# Mutating a minibinder against methionine–tRNA ligase

The target was methionine–tRNA ligase from Eubacteriales, the enzyme that attaches methionine to its tRNA; the sequence used may be a single domain of it. The site examined here comprised a β-strand, a short helix and the residues flanking them.

Target sequence: MTKTKNDSIITYNDYMKLNLRIGKIIECEEVKKSKKLLCFKVRIGNRTRQILSGIKGYYEMDELVGKQVLVLENIQPATMAGMQSEGVILSAEDSEGNLALLVPDKNVDTGAEVY

Starting minibinder, 72 residues: MEELVKKIKSLAESSIVEFDEKERIVDVYEKVFSKAGKLVQKITEDEDFLAEIESIKYILDGDFVKIRIRLN

This is the structural model for those sequences.
């Protein structure tokens, strides 16, 4: 299967619909029913979101807690493995299957806007 | 009582360990995050201890990571 990004042009208004924020992982836990999922509590400004992400095996949990990450916060919540996920922690994967979380180059306050 | 709790305290060395017997929670406070990961690895290598554990959470608590181990 050949899958490429949709290269349809979007407007600036479309881009501004994405509530992209820097969050800080303050809790990390394995999901017992899943080989790939980790469950996070992510601090974003003065709020905390539960977010599930399929990055188990790419990172050890002790290197994840405390880490700043790029979050799409205003995505429709989803149920994964019986748990509510309230956002997306963004990552990039290359053609060799190496996965990396997207992080700020420098520390910023939690909840920082991304533009 | 609490062979698992004694094992956790032994593995934690000089780190602070709190046991809430009523809630069946052991909290281990580590400043060095990689040591937290090694402690959890050593606990979960033992299948008998692993069978007694309901969940393990890593919780950022100031400059520490708190490893919260909930017992079955």
């Amino acid at each position: 299967m050949t899958k490429t990004k949709n290269d349809s042009i979007i407007t600036y208004n479309d881009y501004m619909k994405l509530n992209l924020r820097i969050g800080k992982i303050i809790e990390c836990e394995e999901v017992k029913k899943s080989k790939k999922l980790l469950c996070f509590k992510v601090r974003i400004g003065n709020r905390t979101r539960q977010i599930l992400s399929g990055i188990k095996g790419y990172y050890e949990m002790d290197e994840l807690v405390g880490k700043q990450v790029l979050v799409l916060e205003n995505i429709q919540p989803a149920t994964m493995a019986g748990m509510q996920s309230e956002g997306v922690i963004l990552s990039a994967e290359d053609s060799e299957g190496n996965l990396a979380l997207l992080v700020p180059d420098k520390n910023v306050d939690t909840g920082a806007e991304v533009y | 009582m609490e062979e698992l709790v004694k094992k956790i305290k032994s593995l934690a060395e000089s780190s602070i360990v709190e046991f809430d017997e009523k809630e069946r929670i052991v909290d281990v406070y580590e400043k060095v995050f990689s040591k937290a990961g090694k402690l959890v690895q050593k606990i979960t290598e033992d299948e008998d201890f692993l069978a007694e554990i309901e969940s393990i959470k890593y919780i950022l608590d100031g400059d520490f990571v708190k490893i919260r181990i909930r017992l079955n």

On the target, the strand included Lys24 to Glu30 and led into a loop bearing Lys32, while the helix lay within the stretch from Glu60 to Gly66. Every structure and binding outcome below was computed, not measured. Each step mutated the best design so far, called the parent, and was compared with it.

## Step 1

Phe33Leu + Ser55Asp ranked worse than the starting design. The mutations shrank a hydrophobic side chain in binder helix 2 and put a negative charge on strand 3. Neither design could be placed reliably on the target, so contacts offered no explanation.

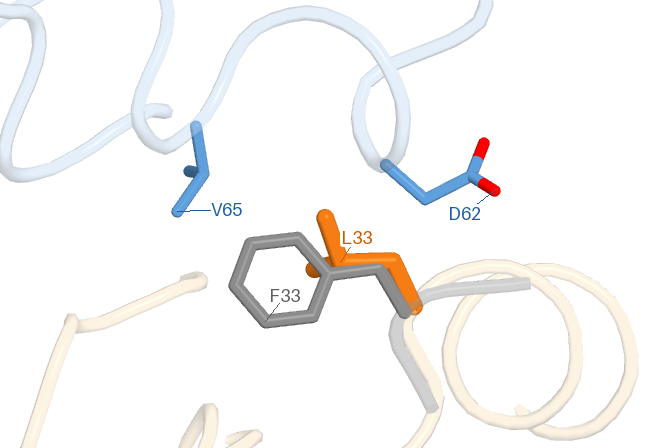
Phe33Leu near target Asp62 and Val65, with the old side chain in gray, the new one in orange and target residues in blue. Here and below, any dashes link polar atoms that lie close in one sampled model; the discussion ignores those that don't recur across predictions.

## Step 2

Lys57Glu + Tyr58Phe + Leu60Tyr came out behind in the prediction. Together they reversed a charge, removed a hydroxyl and added an aromatic ring along binder strand 3. The binding position remained uncertain, and no single mutation could be blamed.

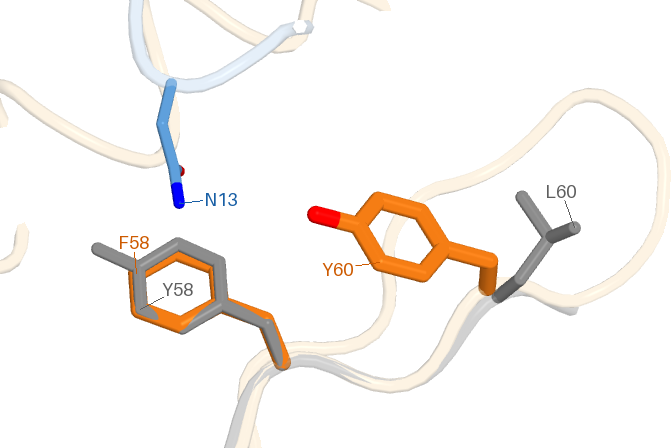
Tyr58Phe and Leu60Tyr near target Asn13, with the old binder laid onto the new pose.

## Step 3

Gly37Ser + Tyr58Phe + Leu60Glu was expected to reduce affinity. Binder helix 2 gained a small polar side chain, while strand 3 lost a hydroxyl and traded a hydrophobic residue for an acid. No trustworthy arrangement of the complex emerged.

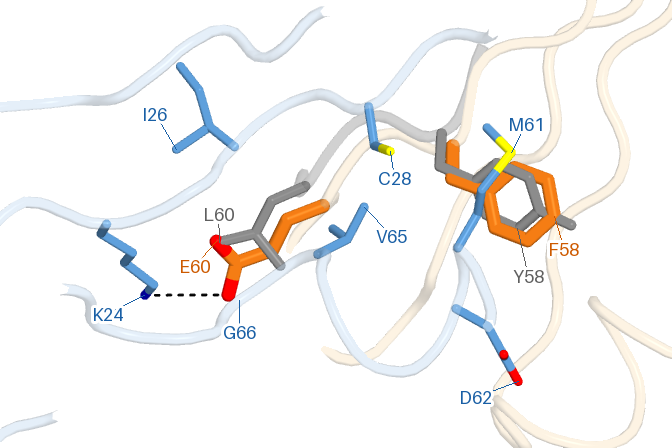
Tyr58Phe and Leu60Glu with target residues including Ile26, Cys28, Met61 and Val65.

## Step 4

With Gly37His + Tyr58Asp, predicted affinity fell. Histidine added bulk to binder helix 2, and aspartate replaced an aromatic ring on strand 3. The placement was again too uncertain to interpret, and the starting design remained the parent.

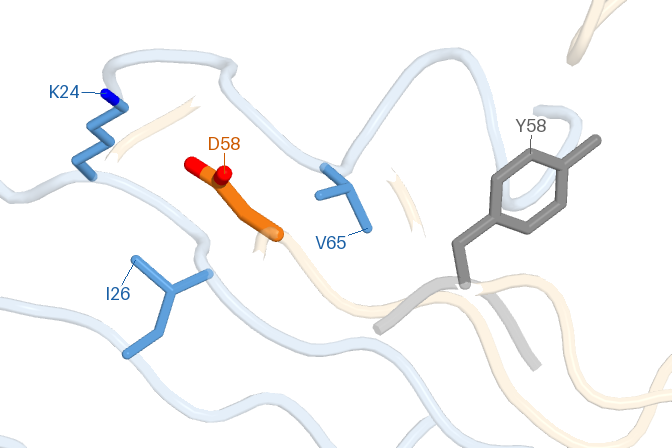
Tyr58Asp near target Lys24, Ile26 and Val65, with the old binder laid onto the new pose.

## Step 5

Ser55Thr ranked better and became the parent. The binder now took a defined position, with its strand 3 alongside the target strand, although Thr55 itself only grazed target Glu29 and Lys32. Threonine branches at its β-carbon and favors extended backbones, so it may have helped by steadying the strand for pairing.

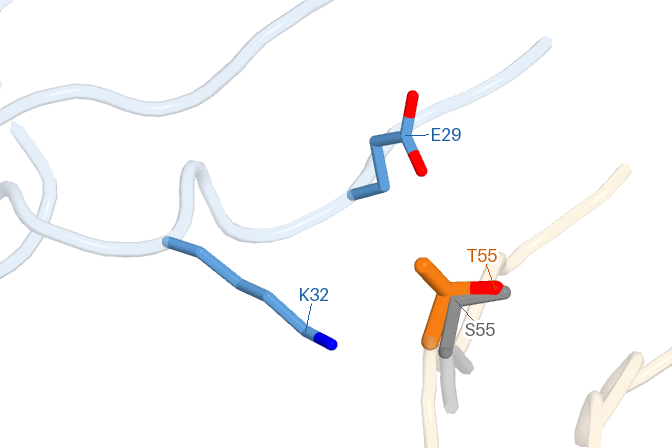
Ser55Thr beside target Glu29 and Lys32.

## Step 6

Val32Asp + Tyr58Phe was predicted to be advantageous, and both mutations were kept. Binder loop position 32 made no lasting target contact in either form. Like the tyrosine before it, Phe58 formed a backbone hydrogen bond with target Cys28 and rested against Met61, Asp62 and Val65. Binder Lys57 also gained a salt bridge to target Glu29. Losing the hydroxyl may have suited the partly hydrophobic patch, but this step did not separate the mutations.

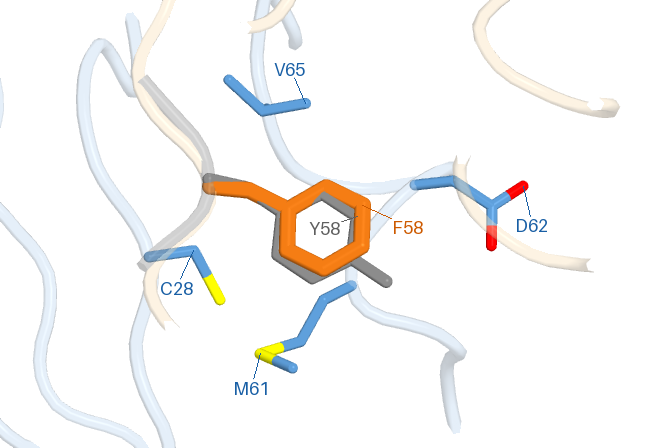
Tyr58Phe among target Cys28, Met61, Asp62 and Val65.

## Step 7

Ile16Arg + Phe33Lys + Ile59Glu came out ahead in the prediction and was carried forward. In binder helix 2, Lys33 kept the phenylalanine's contact with target Val65 and added hydrogen bonds to the backbone of Asp62 and Val65. Lysine can do both, having a hydrocarbon stem and an amino tip. Binder Glu59 lay against target Glu27 as isoleucine had, now bringing like charges together, while loop position 16 stayed out of the interface.

Elsewhere, binder Glu54 gained a salt bridge to target Lys32 and binder Ile56 gained backbone hydrogen bonding to target Glu30, while the bridge from binder Lys57 to target Glu29 disappeared. The gains plausibly outweighed any repulsion, though the credit belonged to the set.

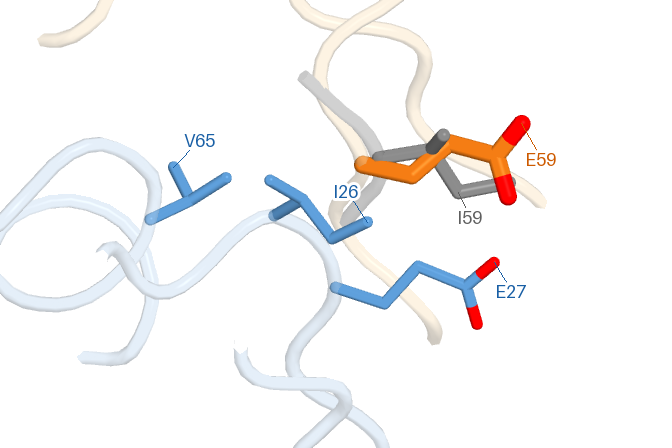
Ile59Glu with target Ile26, Glu27 and Val65.

## Step 8

Thr55Arg + Ile56His ranked about level with the parent, which was retained. On binder strand 3, Arg55 turned a glancing contact with target Glu29 into packing and a salt bridge. His56 preserved the backbone pairing with target Glu30, added a hydrogen bond to that residue and reached Met61. These extra contacts brought no predicted benefit, perhaps because both mutations removed strand-favoring, β-branched residues.

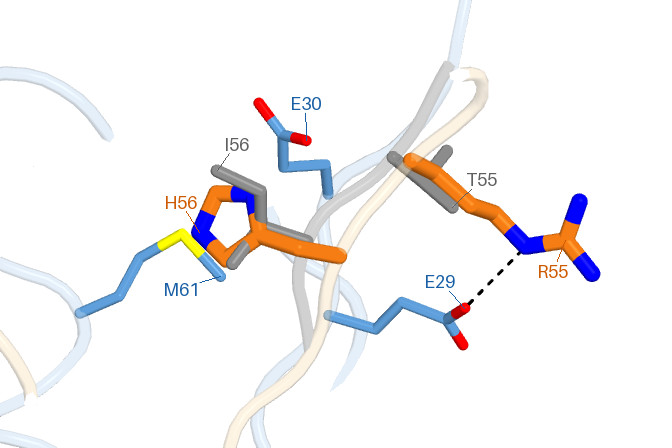
Thr55Arg and Ile56His facing target Glu29, Glu30 and Met61.

## Step 9

Ile56Glu + Phe58Leu was predicted to be severely damaging and was discarded. In the parent, these strand 3 residues had paired with the backbone of target Glu30 and Cys28; the variant had no dependable binding position. An acid beside target Glu30 may have been repelled, and leucine may have covered Met61 and Val65 less well than the ring.

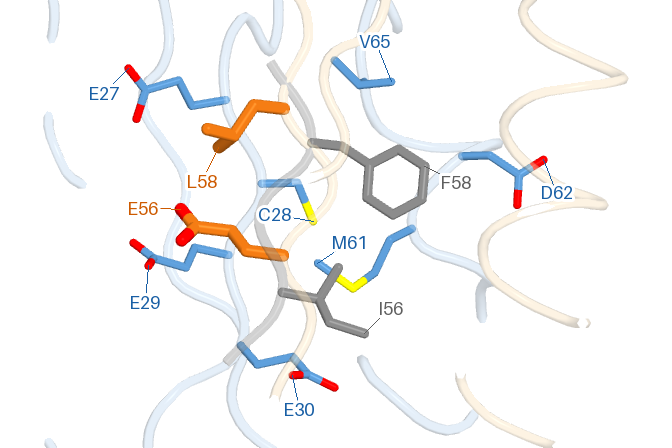
Ile56Glu and Phe58Leu near target Cys28, Glu30, Met61 and Val65, with the variant laid onto the parent's pose.

## Step 10

Predicted affinity rose with Ser15Ala + Leu50Asp, which became the parent. Neither binder position, one in a loop and the other in helix 3, contacted the target consistently before or after. Binder Thr55 newly leaned on target Lys32, but the contacts did not clearly explain the gain.

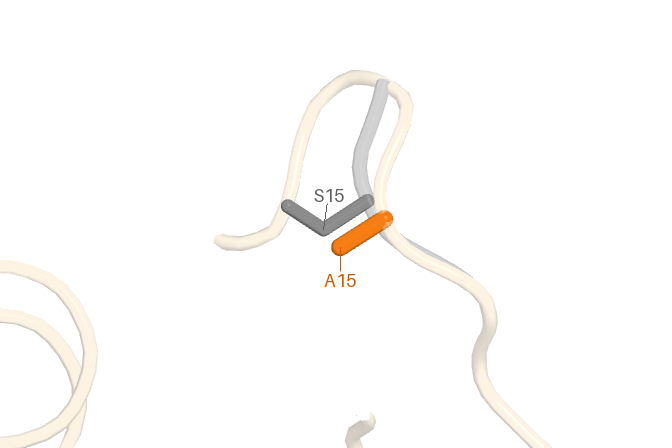
Ser15Ala, with no target residue near enough to be drawn.

## Step 11

Ser10Glu + Ser34Lys was predicted to be tolerated, with no real change in rank, and was not adopted. Position 10 in binder helix 1 stayed out of the interface. In helix 2, Lys34 merely brushed target Asp62, as serine had, so a nearby opposite charge did not yield a salt bridge. Binder Thr55 lost its packing against target Lys32.

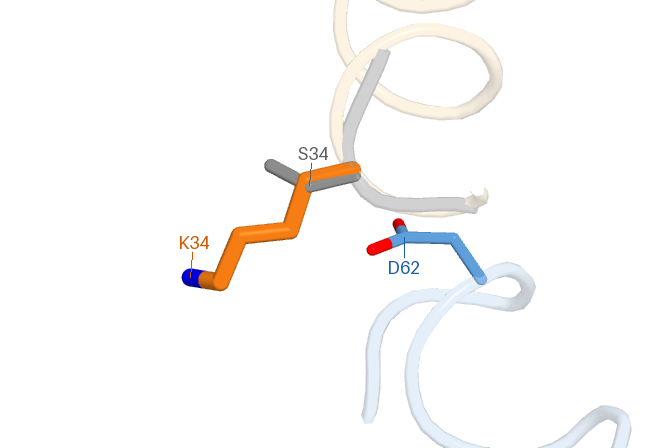
Ser34Lys near target Asp62.

## Step 12

Glu54Leu + Lys57Ile ranked far worse, and the parent stood. On its strand 3, Glu54 had formed a salt bridge with target Lys32, while Lys57 had bridged to target Glu27 and lain against Glu29. With both charges replaced by hydrophobic groups, the binder could no longer be placed with confidence. This suggested that at least one charge pair helped to position the strand.

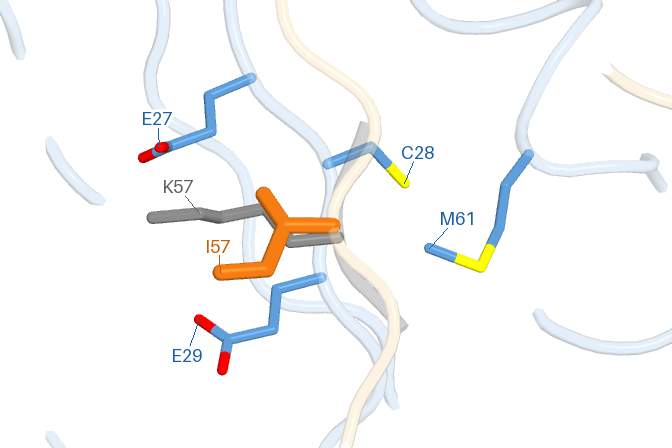
Lys57Ile with target Glu27, Cys28, Glu29 and Met61.

## Step 13

Gln41Lys + Ile67Val was expected to enhance affinity, and both mutations were carried forward. Gln41 in binder helix 2 had made no persistent contact, whereas lysine formed a salt bridge with target Glu60. Position 67 in binder strand 4 remained outside the interface. Binder Lys33 gained packing against target Asp62, and binder Thr55 lost it against target Lys32. The new charge pair was the likeliest cause, although it was not tested alone.

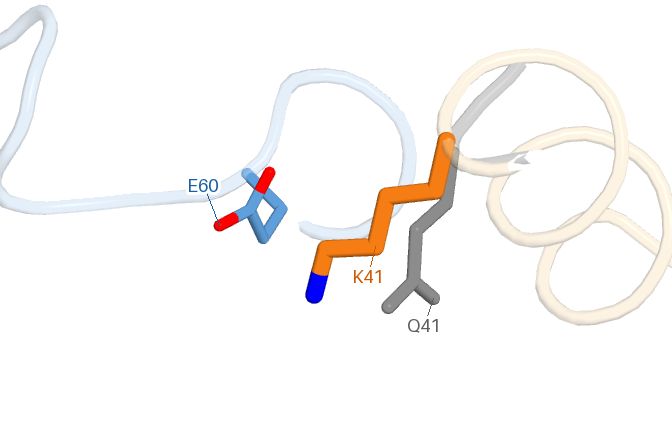
Gln41Lys beside target Glu60.

## Step 14

Gly37Ala + Lys57Ile came out far behind in the prediction. Ala37 in binder helix 2 pressed against target Asp62, which glycine had only skimmed. Ile57 lay against target Glu27 and Glu29 but could not replace lysine's salt bridge. Binder Glu54 also lost its hold on target Lys32, which instead bonded to the backbone of binder Ile53, and binder Lys33 lost its hydrogen bond to target Asp62. Removing a positive charge between acids probably hurt, though the added methyl may have contributed.

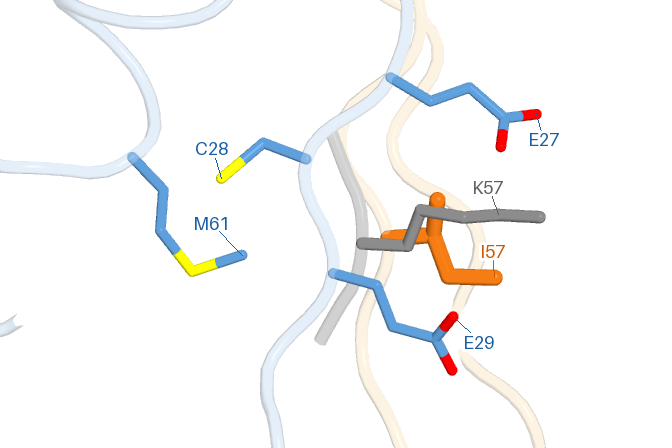
Lys57Ile alongside target Glu27, Cys28, Glu29 and Met61.

## Step 15

Lys41His + Ile56Met ranked worse and was dropped. Histidine, shorter than lysine and mostly neutral, lost the salt bridge to target Glu60. Binder Met56 kept the backbone hydrogen bonding to target Glu30. The result fitted a useful role for binder Lys41, although giving up β-branching at position 56 could also have mattered.

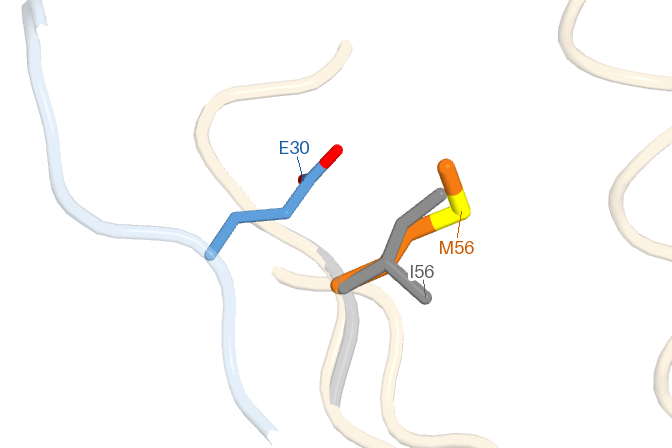
Ile56Met beside target Glu30.

## Step 16

Predicted affinity fell sharply with Lys33His + Thr55Asn. Binder His33 still bonded to the backbone of target Asp62 and Val65, with its packing shifted from Asp62 to Val65. Binder Asn55 touched and hydrogen-bonded to target Glu29, which threonine had scarcely reached. These contacts did not explain the drop; possible causes were the lost positive charge near an acidic helix and asparagine's weak preference for strands.

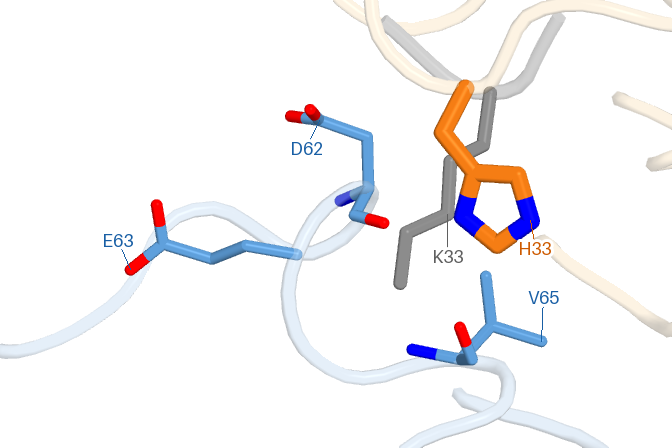
Lys33His with target Asp62, Glu63 and Val65.

## Step 17

Glu59Asn + Val65Met was expected to reduce affinity greatly. In the parent, binder Glu59 had sat against the like-charged target Glu27, and the binder's Val65, on strand 4, had lightly touched the target's own Val65. The variant had no reliable placement, so removing the apparent repulsion was not enough. The longer methionine may have crowded the interface, or asparagine may have weakened strand 3.

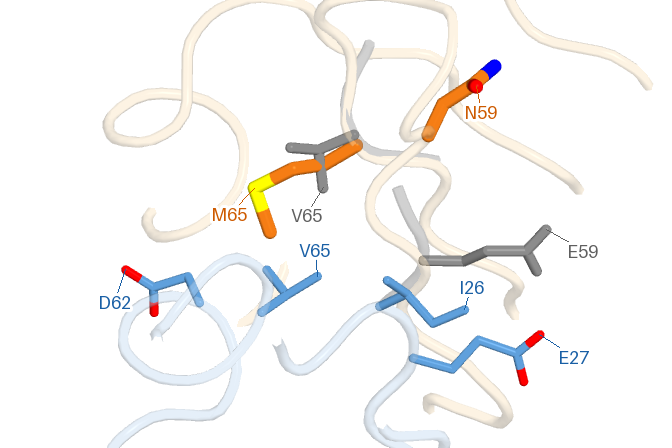
Glu59Asn and Val65Met near target Ile26, Glu27, Asp62 and Val65, with the variant laid onto the parent's pose.

## Step 18

Glu54Asn + Lys57Phe was predicted to be highly damaging. Binder Asn54 still rested on target Lys32, and binder Phe57 covered target Glu27 and Glu29, but the salt bridges at both positions were gone. Added packing of binder Ile56 against target Glu30 did not compensate. Covering these charged residues was apparently no substitute for pairing with them.

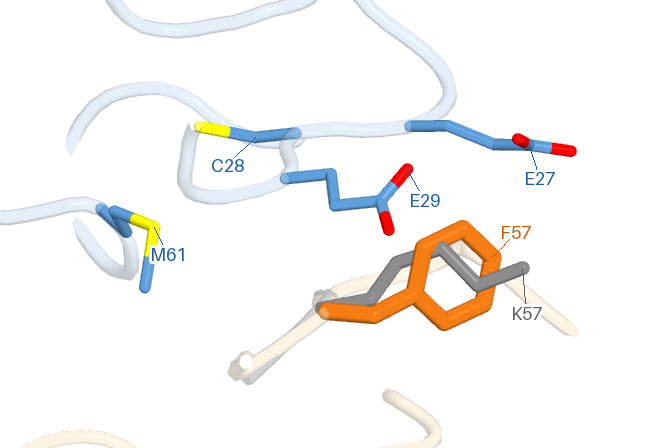
Lys57Phe with target Glu27, Cys28, Glu29 and Met61.

## Step 19

Lys57Met + Phe58Trp ranked far worse, leaving the parent in place. Methionine, similar to lysine in shape but uncharged, lay on target Glu27 and Glu29 without a salt bridge. Binder Trp58 kept the backbone bond to target Cys28 and the same packing partners, while binder Glu59 lost its packing against target Glu27. The missing charge was again a likely cause, though the larger ring could not be excluded.

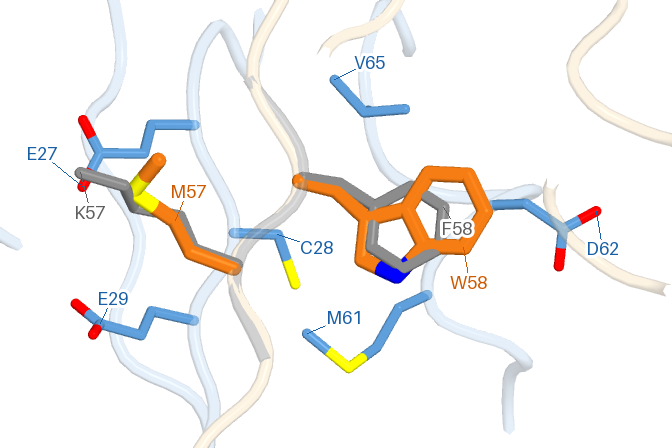
Lys57Met and Phe58Trp with target Glu27, Cys28, Glu29, Met61, Asp62 and Val65.

## The final design and what the predictions favor

The best design was the one from step 13, which ranked far better than the start and had a confidently predicted interface. It carried Ser15Ala + Ile16Arg + Val32Asp + Phe33Lys + Gln41Lys + Leu50Asp + Ser55Thr + Tyr58Phe + Ile59Glu + Ile67Val.

Final sequence: MEELVKKIKSLAESARVEFDEKERIVDVYEKDKSKAGKLVKKITEDEDFDAEIETIKFELDGDFVKVRIRLN

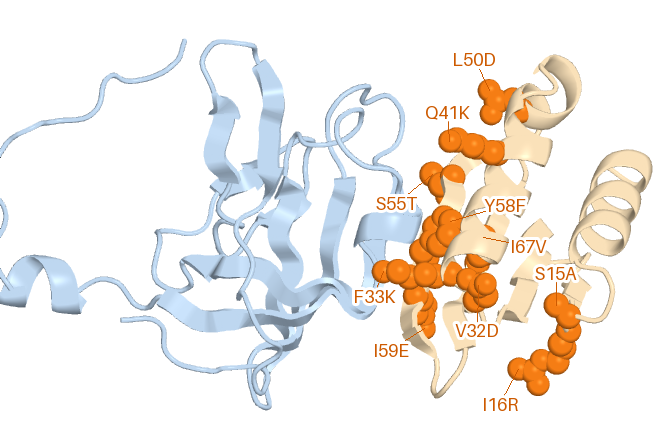
The final complex, with the target in pale blue, the binder in pale orange and side chains that differ from the start as orange spheres.

The predictions favored a binder strand paired with the target's, joining the backbones of binder Ile56, Phe58 and Leu60 to target Glu30, Cys28 and Ile26. Hydrophobic side chains suited binder positions 58 and 60, with phenylalanine over target Met61, Asp62 and Val65, and leucine over Ile26, Val65 and Gly66. Strand-favoring threonine at binder position 55 was the only mutation predicted to help on its own, although arginine there was tolerated together with histidine at 56.

Around this strand, the favored design matched the target's charges: binder Lys57 with target Glu27, binder Glu54 with target Lys32, and binder Lys41 with target Glu60. Binder Lys33 donated hydrogen bonds to the target backbone at Asp62 and Val65.

The clearest thing to avoid was a hydrophobic replacement for binder Lys57, since every such variant ranked far worse, although each carried another mutation. With the same caveat, the predictions disfavored acids at binder positions 56, 58 and 60, asparagine along strand 3, and histidine in place of Lys33 or Lys41. Extra contacts alone did not reliably raise predicted affinity.